The starting design is an antibody Fv set against a helix-turn-helix type 11 domain-containing protein from Chloroflexota. Loops from both of its variable domains gather around one target helix and reach onto the surface beside it.

Target sequence: MFGSKDEKQNRLEQIVEIIAKAPAGITQAALAQLLGVGRSTVNKDLVALHRRGVRLAEDSKGRLYRAD

Starting design: VH: QVQLVQSGAEVKKPGASVKVSCKASGYSFGFKLDHWVRQAPGQGLEWMGYIANELIPNEYNQKFKDRVTMTRDTSTSTVYMELSSLRSEDTAVYYCAREVYPRVYRFYWGQGTLVTVSS VL: DVVMTQSPLSLPVTLGQPASISCRSSQSIDDDFLGTRLHWFQQRPGQSPRRLIYKVSNRDSGVPDRFSGSGSGTDFTLKISRVEAEDVGVYYCSQSHFWTNTFGGGTKVEIK

All structures and changes in binding here are predictions, not measurements. Binder residues carry the prefix H: (heavy chain) or L: (light chain) and are numbered sequentially along each chain, while target residues have no prefix.

On the light-chain side, L:Phe33 lies against Leu12, Glu13, Val16, Leu49 and Val54, and L:Arg37 forms a salt bridge with Glu17. Lys21 is surrounded by H:Leu33, H:Tyr50, L:Ser96 and L:Phe98. In CDR-H2, H:Leu55 and H:Ile56 cover Ile26, Gln33 and Leu34, while H:Tyr101 of CDR-H3 rests on Glu17.

Each candidate is made from, and compared with, the parent sequence, meaning the best design so far.

## Candidate 1: H:E99S

The H:E99S variant is predicted to bind the target better. Neither glutamate nor serine at this CDR-H3 position makes a steady target contact, although elsewhere H:Ile56 picks up Ala22 and L:Phe33 picks up Arg52. The effect is probably indirect: removing a negative charge may suit a helix bearing Glu13 and Glu17, or the smaller side chain may let the loop settle. H:Ser99 is carried forward.

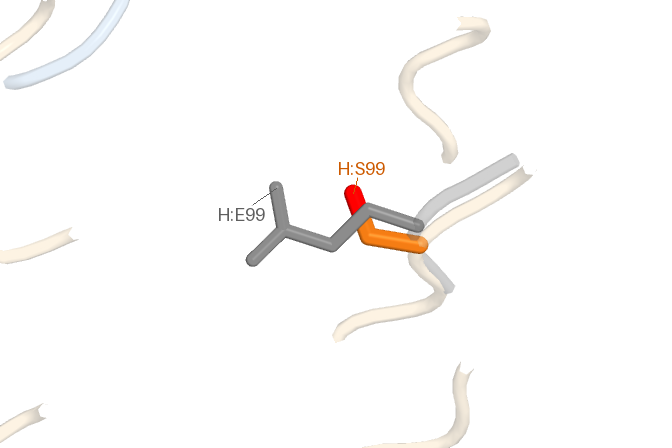
H:E99S, with the old side chain in gray and the new one in orange; target residues, blue in the close-ups, are too distant to appear here. Here and below, any dashes link polar atoms that lie close in one sampled model; the description keeps to bonds found in a majority of the models.

## Candidate 2: H:Y101K and L:F33P

If H:Y101K and L:F33P are tested together, they should come out far behind the parent sequence. In the parent, H:Tyr101 packs against Glu17 and hydrogen-bonds to it, while L:Phe33 covers the largely hydrophobic patch around Val16. The variant cannot be placed on the target reliably, so its contacts are unknown. Proline offers little to replace an aromatic ring and constrains the backbone, but either substitution could be responsible. Both are dropped.

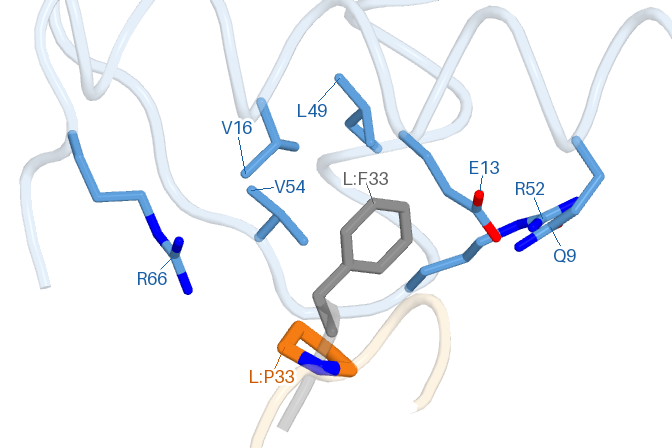
L:F33P, with target residues including Glu13, Val16, Leu49 and Val54.

## Candidate 3: H:N53W

With H:N53W, predicted binding holds steady. The asparagine, in CDR-H2, only grazes Leu34, and tryptophan finds no lasting contact. A large hydrophobic side chain seems to add little unless it meets the target. The parent sequence stays as it is.

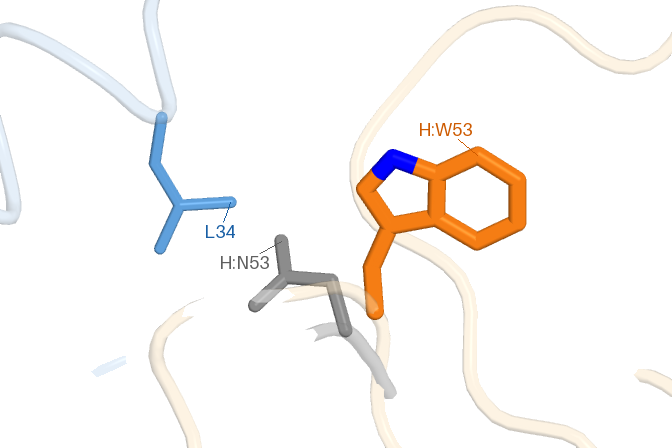
H:N53W, with target Leu34.

## Candidate 4: H:Y50L

The H:Y50L variant is predicted to bind the target much worse. This CDR-H2 tyrosine lies against Lys21 and hydrogen-bonds to its backbone. Leucine is shorter, has no hydroxyl and keeps neither interaction. The binder also shifts, with H:Phe31 moving from Glu17 and Lys21 toward Gln14, and H:Leu33 leaving Lys21. The tyrosine's reach and polar tip probably both matter in this pose, and it is retained.

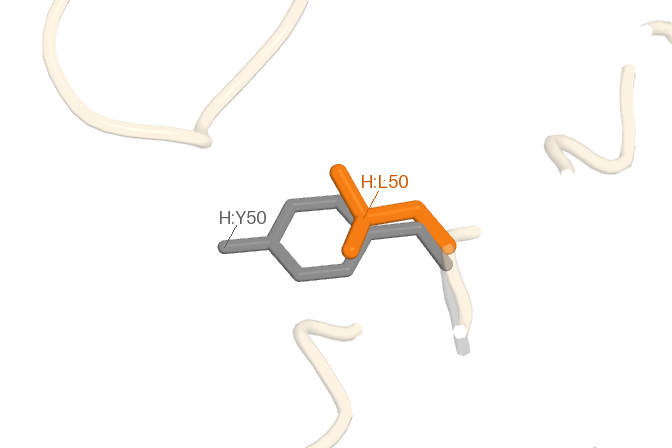
H:Y50L, with the old binder laid onto the new pose and no target residue near enough to draw.

## Candidate 5: H:Y105E and L:S96G

If H:Y105E and L:S96G are tested as a pair, they should come out behind the parent sequence. H:Tyr105 in CDR-H3 just brushes Glu17, and L:Ser96 in CDR-L3 makes a backbone hydrogen bond with Lys21. Neither replacement holds a target contact, and the pose changes, bringing H:Glu59 into a salt bridge with Lys21. The new glutamate may be repelled by Glu17, or glycine may loosen its loop; the pair does not separate these explanations. Neither is kept.

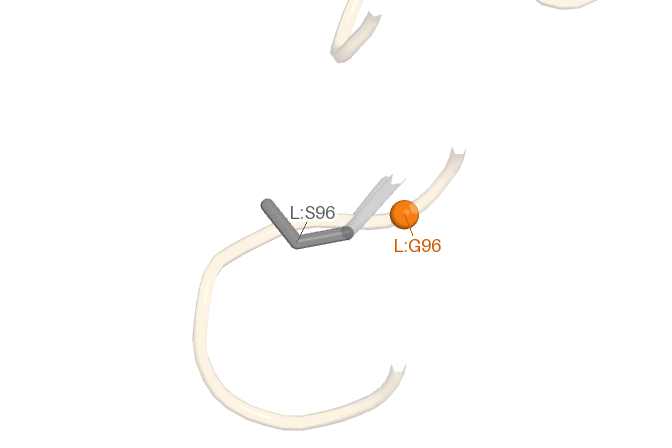
L:S96G, with the old binder superimposed on the new pose and no target residue within drawing range.

## Candidate 6: H:Y50E and H:Y101K

With H:Y50E and H:Y101K, predicted binding weakens. In a shifted pose, H:Glu50 forms a salt bridge with Lys21, while H:Lys101 forms one with Glu17 and packs against Gln14. The charges are well matched, but they come at the cost of the tyrosines' ring packing and hydrogen bonds. Exposed salt bridges often yield little, because charged groups are already well solvated by water, and that may apply here. The parent sequence is unchanged.

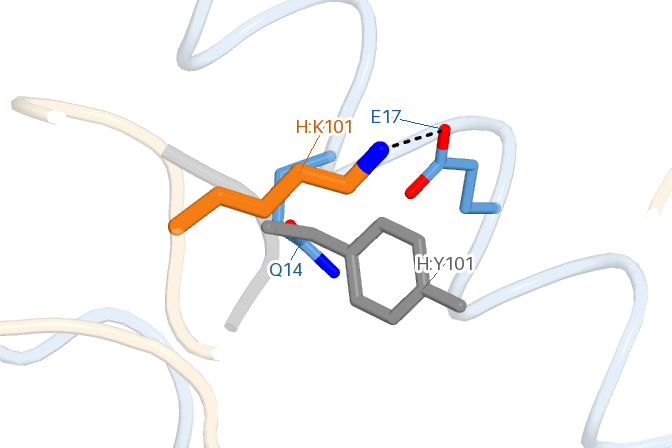
H:Y101K, with target Gln14 and Glu17 and the old binder laid onto the new pose.

## Candidate 7: H:F31P and H:L33F

The variant with H:F31P and H:L33F, both in CDR-H1, is predicted to bind much worse. H:Phe31 spans Glu17, Ile18 and Lys21, whereas proline touches Ile18 and Leu34. H:Phe33 meets Lys21 just as the leucine does, and in the neighboring loop H:Leu55 loses Leu34. Proline may cover the helix poorly, or the larger residue at H:33 may crowd its neighbors. Both substitutions are discarded.

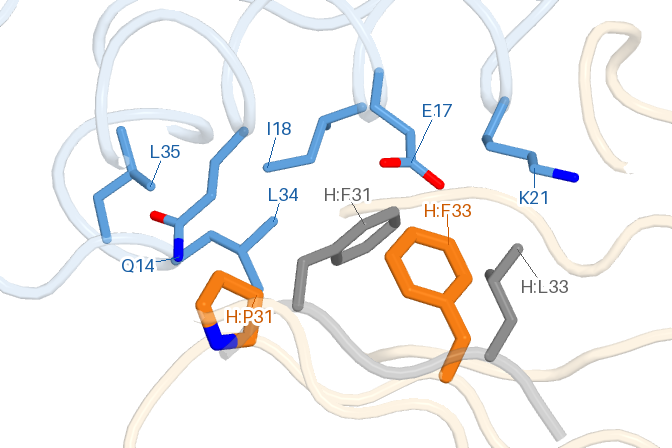
H:F31P and H:L33F, with target residues including Glu17, Ile18, Lys21 and Leu34.

## Candidate 8: H:Y101S

If H:Y101S is tested, it should come out ahead of the parent sequence. The tyrosine's packing and hydrogen bond with Glu17 give way to a serine hydrogen bond with Gln14. The binder repositions: H:Phe31 trades Glu17 and Lys21 for Gln14, H:Leu33 leaves Lys21, H:Ile56 reaches it, and H:Pro57 meets Pro23.

A small polar side chain plausibly lets CDR-H3 fit this arrangement. Similar movements occur in candidates 4, 5 and 6, so the shift alone does not account for the gain. H:Ser101 joins the parent sequence.

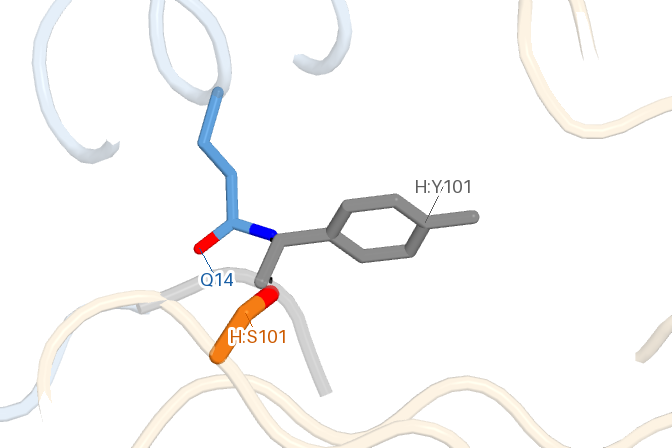
H:Y101S, with target Gln14 and the old binder superimposed on the new pose.

## Candidate 9: H:F29P and H:L55Y

With H:F29P and H:L55Y, predicted binding improves. In the current pose H:Leu55 touches only Ile26, while tyrosine extends across Ile26 in a target loop and Ala30 and Leu34 in a helix. H:Asn53 also settles against Leu34, and H:Ile56 against Ile18. In CDR-H1, H:Pro29 gives up the phenylalanine's contact with Gly36.

Fuller coverage of a hydrophobic patch is an attractive explanation, but proline could also help by stiffening its loop, so neither can take sole credit. Both are carried forward.

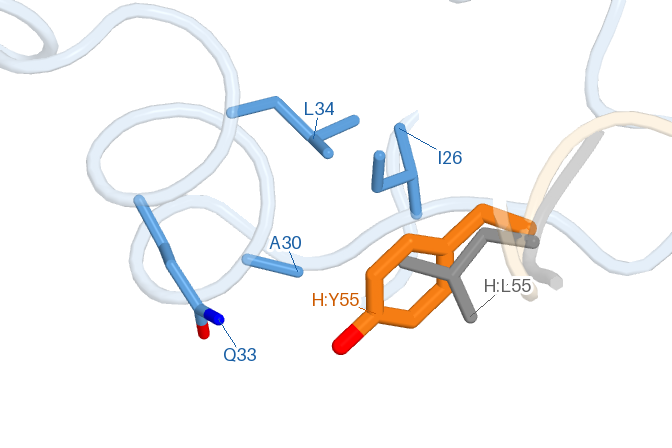
H:L55Y, with target Ile26, Ala30, Gln33 and Leu34.

## Candidate 10: L:F33I

The L:F33I variant is predicted to bind far worse. Isoleucine in this CDR-L1 position keeps Val16 and Val54 but loses the phenylalanine's contacts with Leu12, Glu13 and Leu49. Since both residues are hydrophobic and nothing else is substituted, shape is the likely cause: a short, branched side chain cannot span the patch as a flat ring does. L:Phe33 stays.

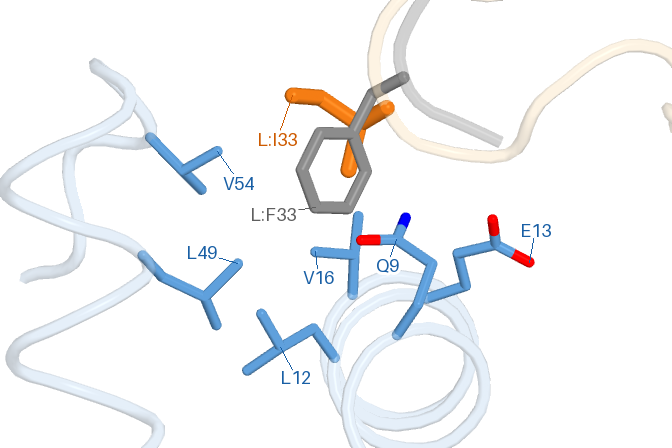
L:F33I, with target residues including Leu12, Glu13, Val16, Leu49 and Val54.

## Candidate 11: H:Y55F and H:S101Q

If H:Y55F and H:S101Q are tested together, they should come out well behind the parent sequence. H:Phe55 keeps Leu34 but exchanges Ile26 and Ala30 for Gln33. H:Gln101 packs against Glu17, and the serine's hydrogen bond to Gln14 is gone. The pose slides back toward the earlier arrangement, with H:Phe31 on Glu17 and Lys21. A longer residue at H:101 may drive this, although the missing hydroxyl at H:55 could also contribute. Neither substitution is adopted.

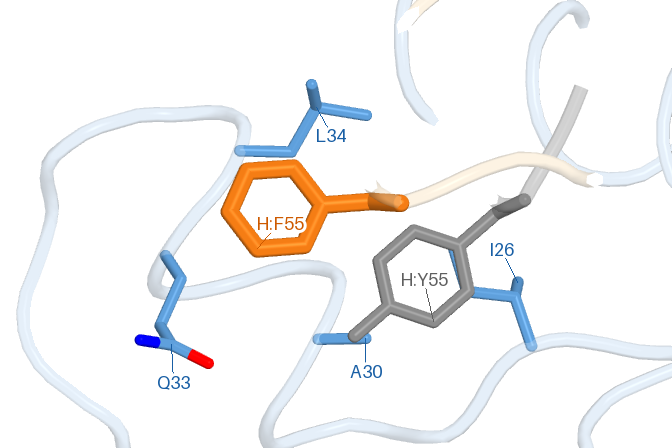
H:Y55F, with target Ile26, Ala30, Gln33 and Leu34.

## Candidate 12: H:E54P

With H:E54P, predicted binding weakens sharply. Neither residue has a steady target contact, so the contacts do not explain the loss. Proline restricts backbone angles and removes an amide hydrogen, which may distort CDR-H2 right beside H:Tyr55 and H:Ile56. The glutamate remains.

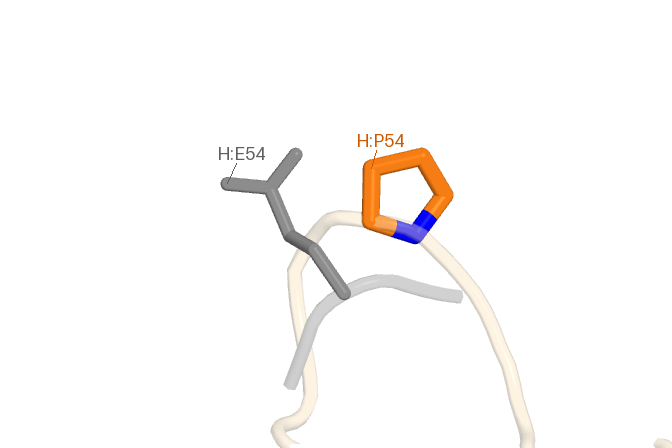
H:E54P, with no target residue close enough to show.

## Candidate 13: H:S99E

The H:S99E variant, which restores the starting residue, is predicted to bind much worse. Again the position makes no steady target contact. H:Tyr50 gains a hydrogen bond to Lys21, but H:Glu59 loses its salt bridge there, and L:Leu34 and L:Phe98 lose their packing against Glu17. This agrees with candidate 1 and suggests that the glutamate's charge or bulk unsettles the surrounding interface. Serine is kept.

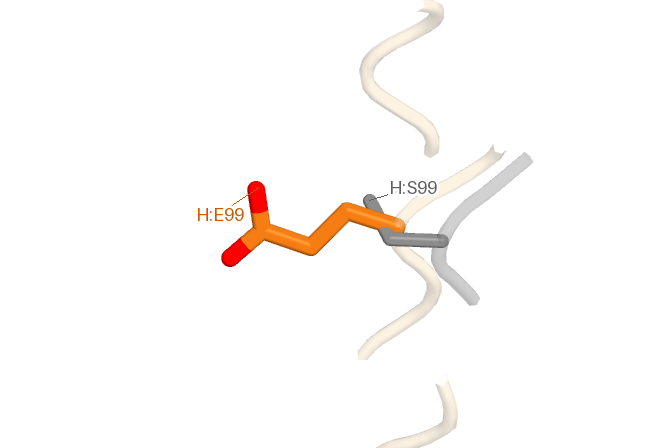
H:S99E, with no target residue near enough to appear.

## Candidate 14: H:F31W and L:F33M

If H:F31W and L:F33M are tested together, they should come out far behind the parent sequence. There, H:Phe31 fits against Gln14, Ile18 and Leu34, and L:Phe33 covers the patch around Val16. No trustworthy pose emerges for the variant. Tryptophan may be too bulky, or flexible methionine may be a poor stand-in for a rigid ring, in keeping with candidate 10. Both phenylalanines are retained.

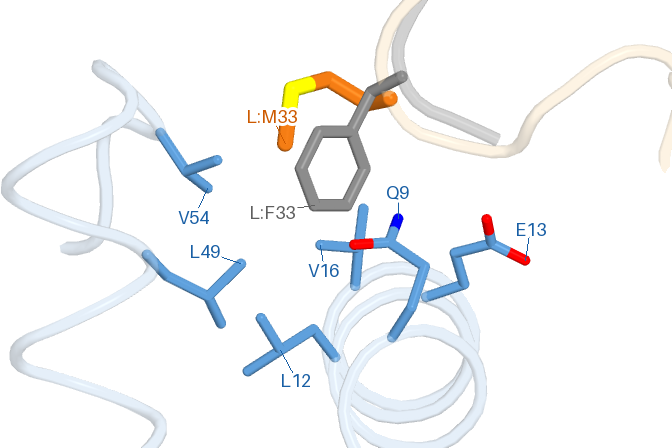
L:F33M, with target residues including Leu12, Val16, Leu49 and Val54.

## Candidate 15: H:P57V

With H:P57V, predicted binding weakens greatly. Valine packs against Pro23 just as proline does, so the contacts leave the result unexplained. Proline may be holding CDR-H2 in a useful shape, and it stays in the parent sequence.

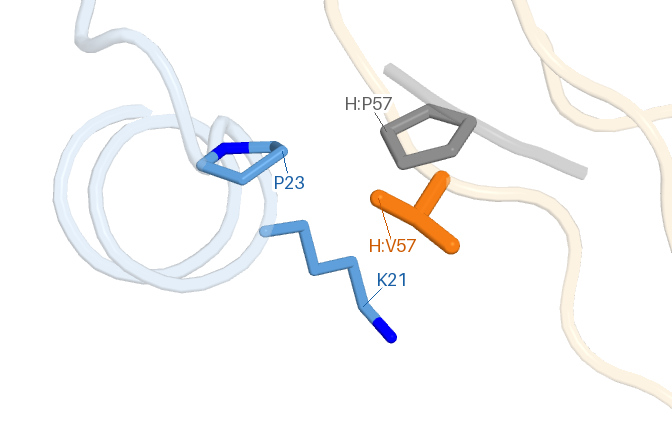
H:P57V, with target Lys21 and Pro23.

## The final design and the target's preferences

The best design overall is candidate 9, which carries H:F29P, H:L55Y, H:E99S and H:Y101S. It is predicted to bind far better than the starting design, with moderate confidence in the modelled interface.

Final design: VH: QVQLVQSGAEVKKPGASVKVSCKASGYSPGFKLDHWVRQAPGQGLEWMGYIANEYIPNEYNQKFKDRVTMTRDTSTSTVYMELSSLRSEDTAVYYCARSVSPRVYRFYWGQGTLVTVSS VL: DVVMTQSPLSLPVTLGQPASISCRSSQSIDDDFLGTRLHWFQQRPGQSPRRLIYKVSNRDSGVPDRFSGSGSGTDFTLKISRVEAEDVGVYYCSQSHFWTNTFGGGTKVEIK

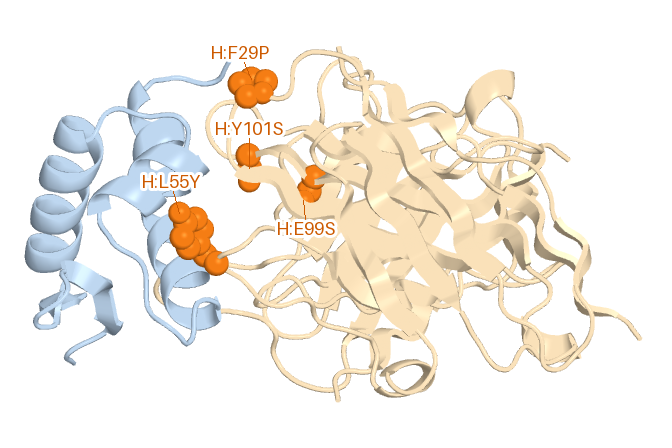
The whole final complex, with the target in pale blue, the binder in pale orange and the side chains that differ from the start as orange spheres.

The predictions favor aromatic coverage of the hydrophobic surfaces flanking the central helix. The clearest case is phenylalanine at L:33, against Leu12, Val16, Leu49 and Val54. On the other side, the favored design places H:Phe31 on Ile18 and Leu34, and H:Tyr55 on Ile26, Ala30 and Leu34, although neither position is tested alone.

Along the helix, the modelled interface pairs L:Arg37 with Glu13 and Glu17, L:Lys55 with Glu13, and H:Glu59 with Lys21, while L:Phe98 and L:Trp99 pack over Glu17 and Lys21. These positions are never varied. In CDR-H3 the predictions favor small, uncharged serines, one at H:101 to hydrogen-bond with Gln14 and one at H:99 away from direct contact.

They also favor keeping H:Pro57, and H:Tyr50, which is tested only in the earlier pose. They argue against glutamate at H:99, proline at H:54, exchanging both H:Tyr50 and H:Tyr101 for charged residues, and giving up the ring at L:33.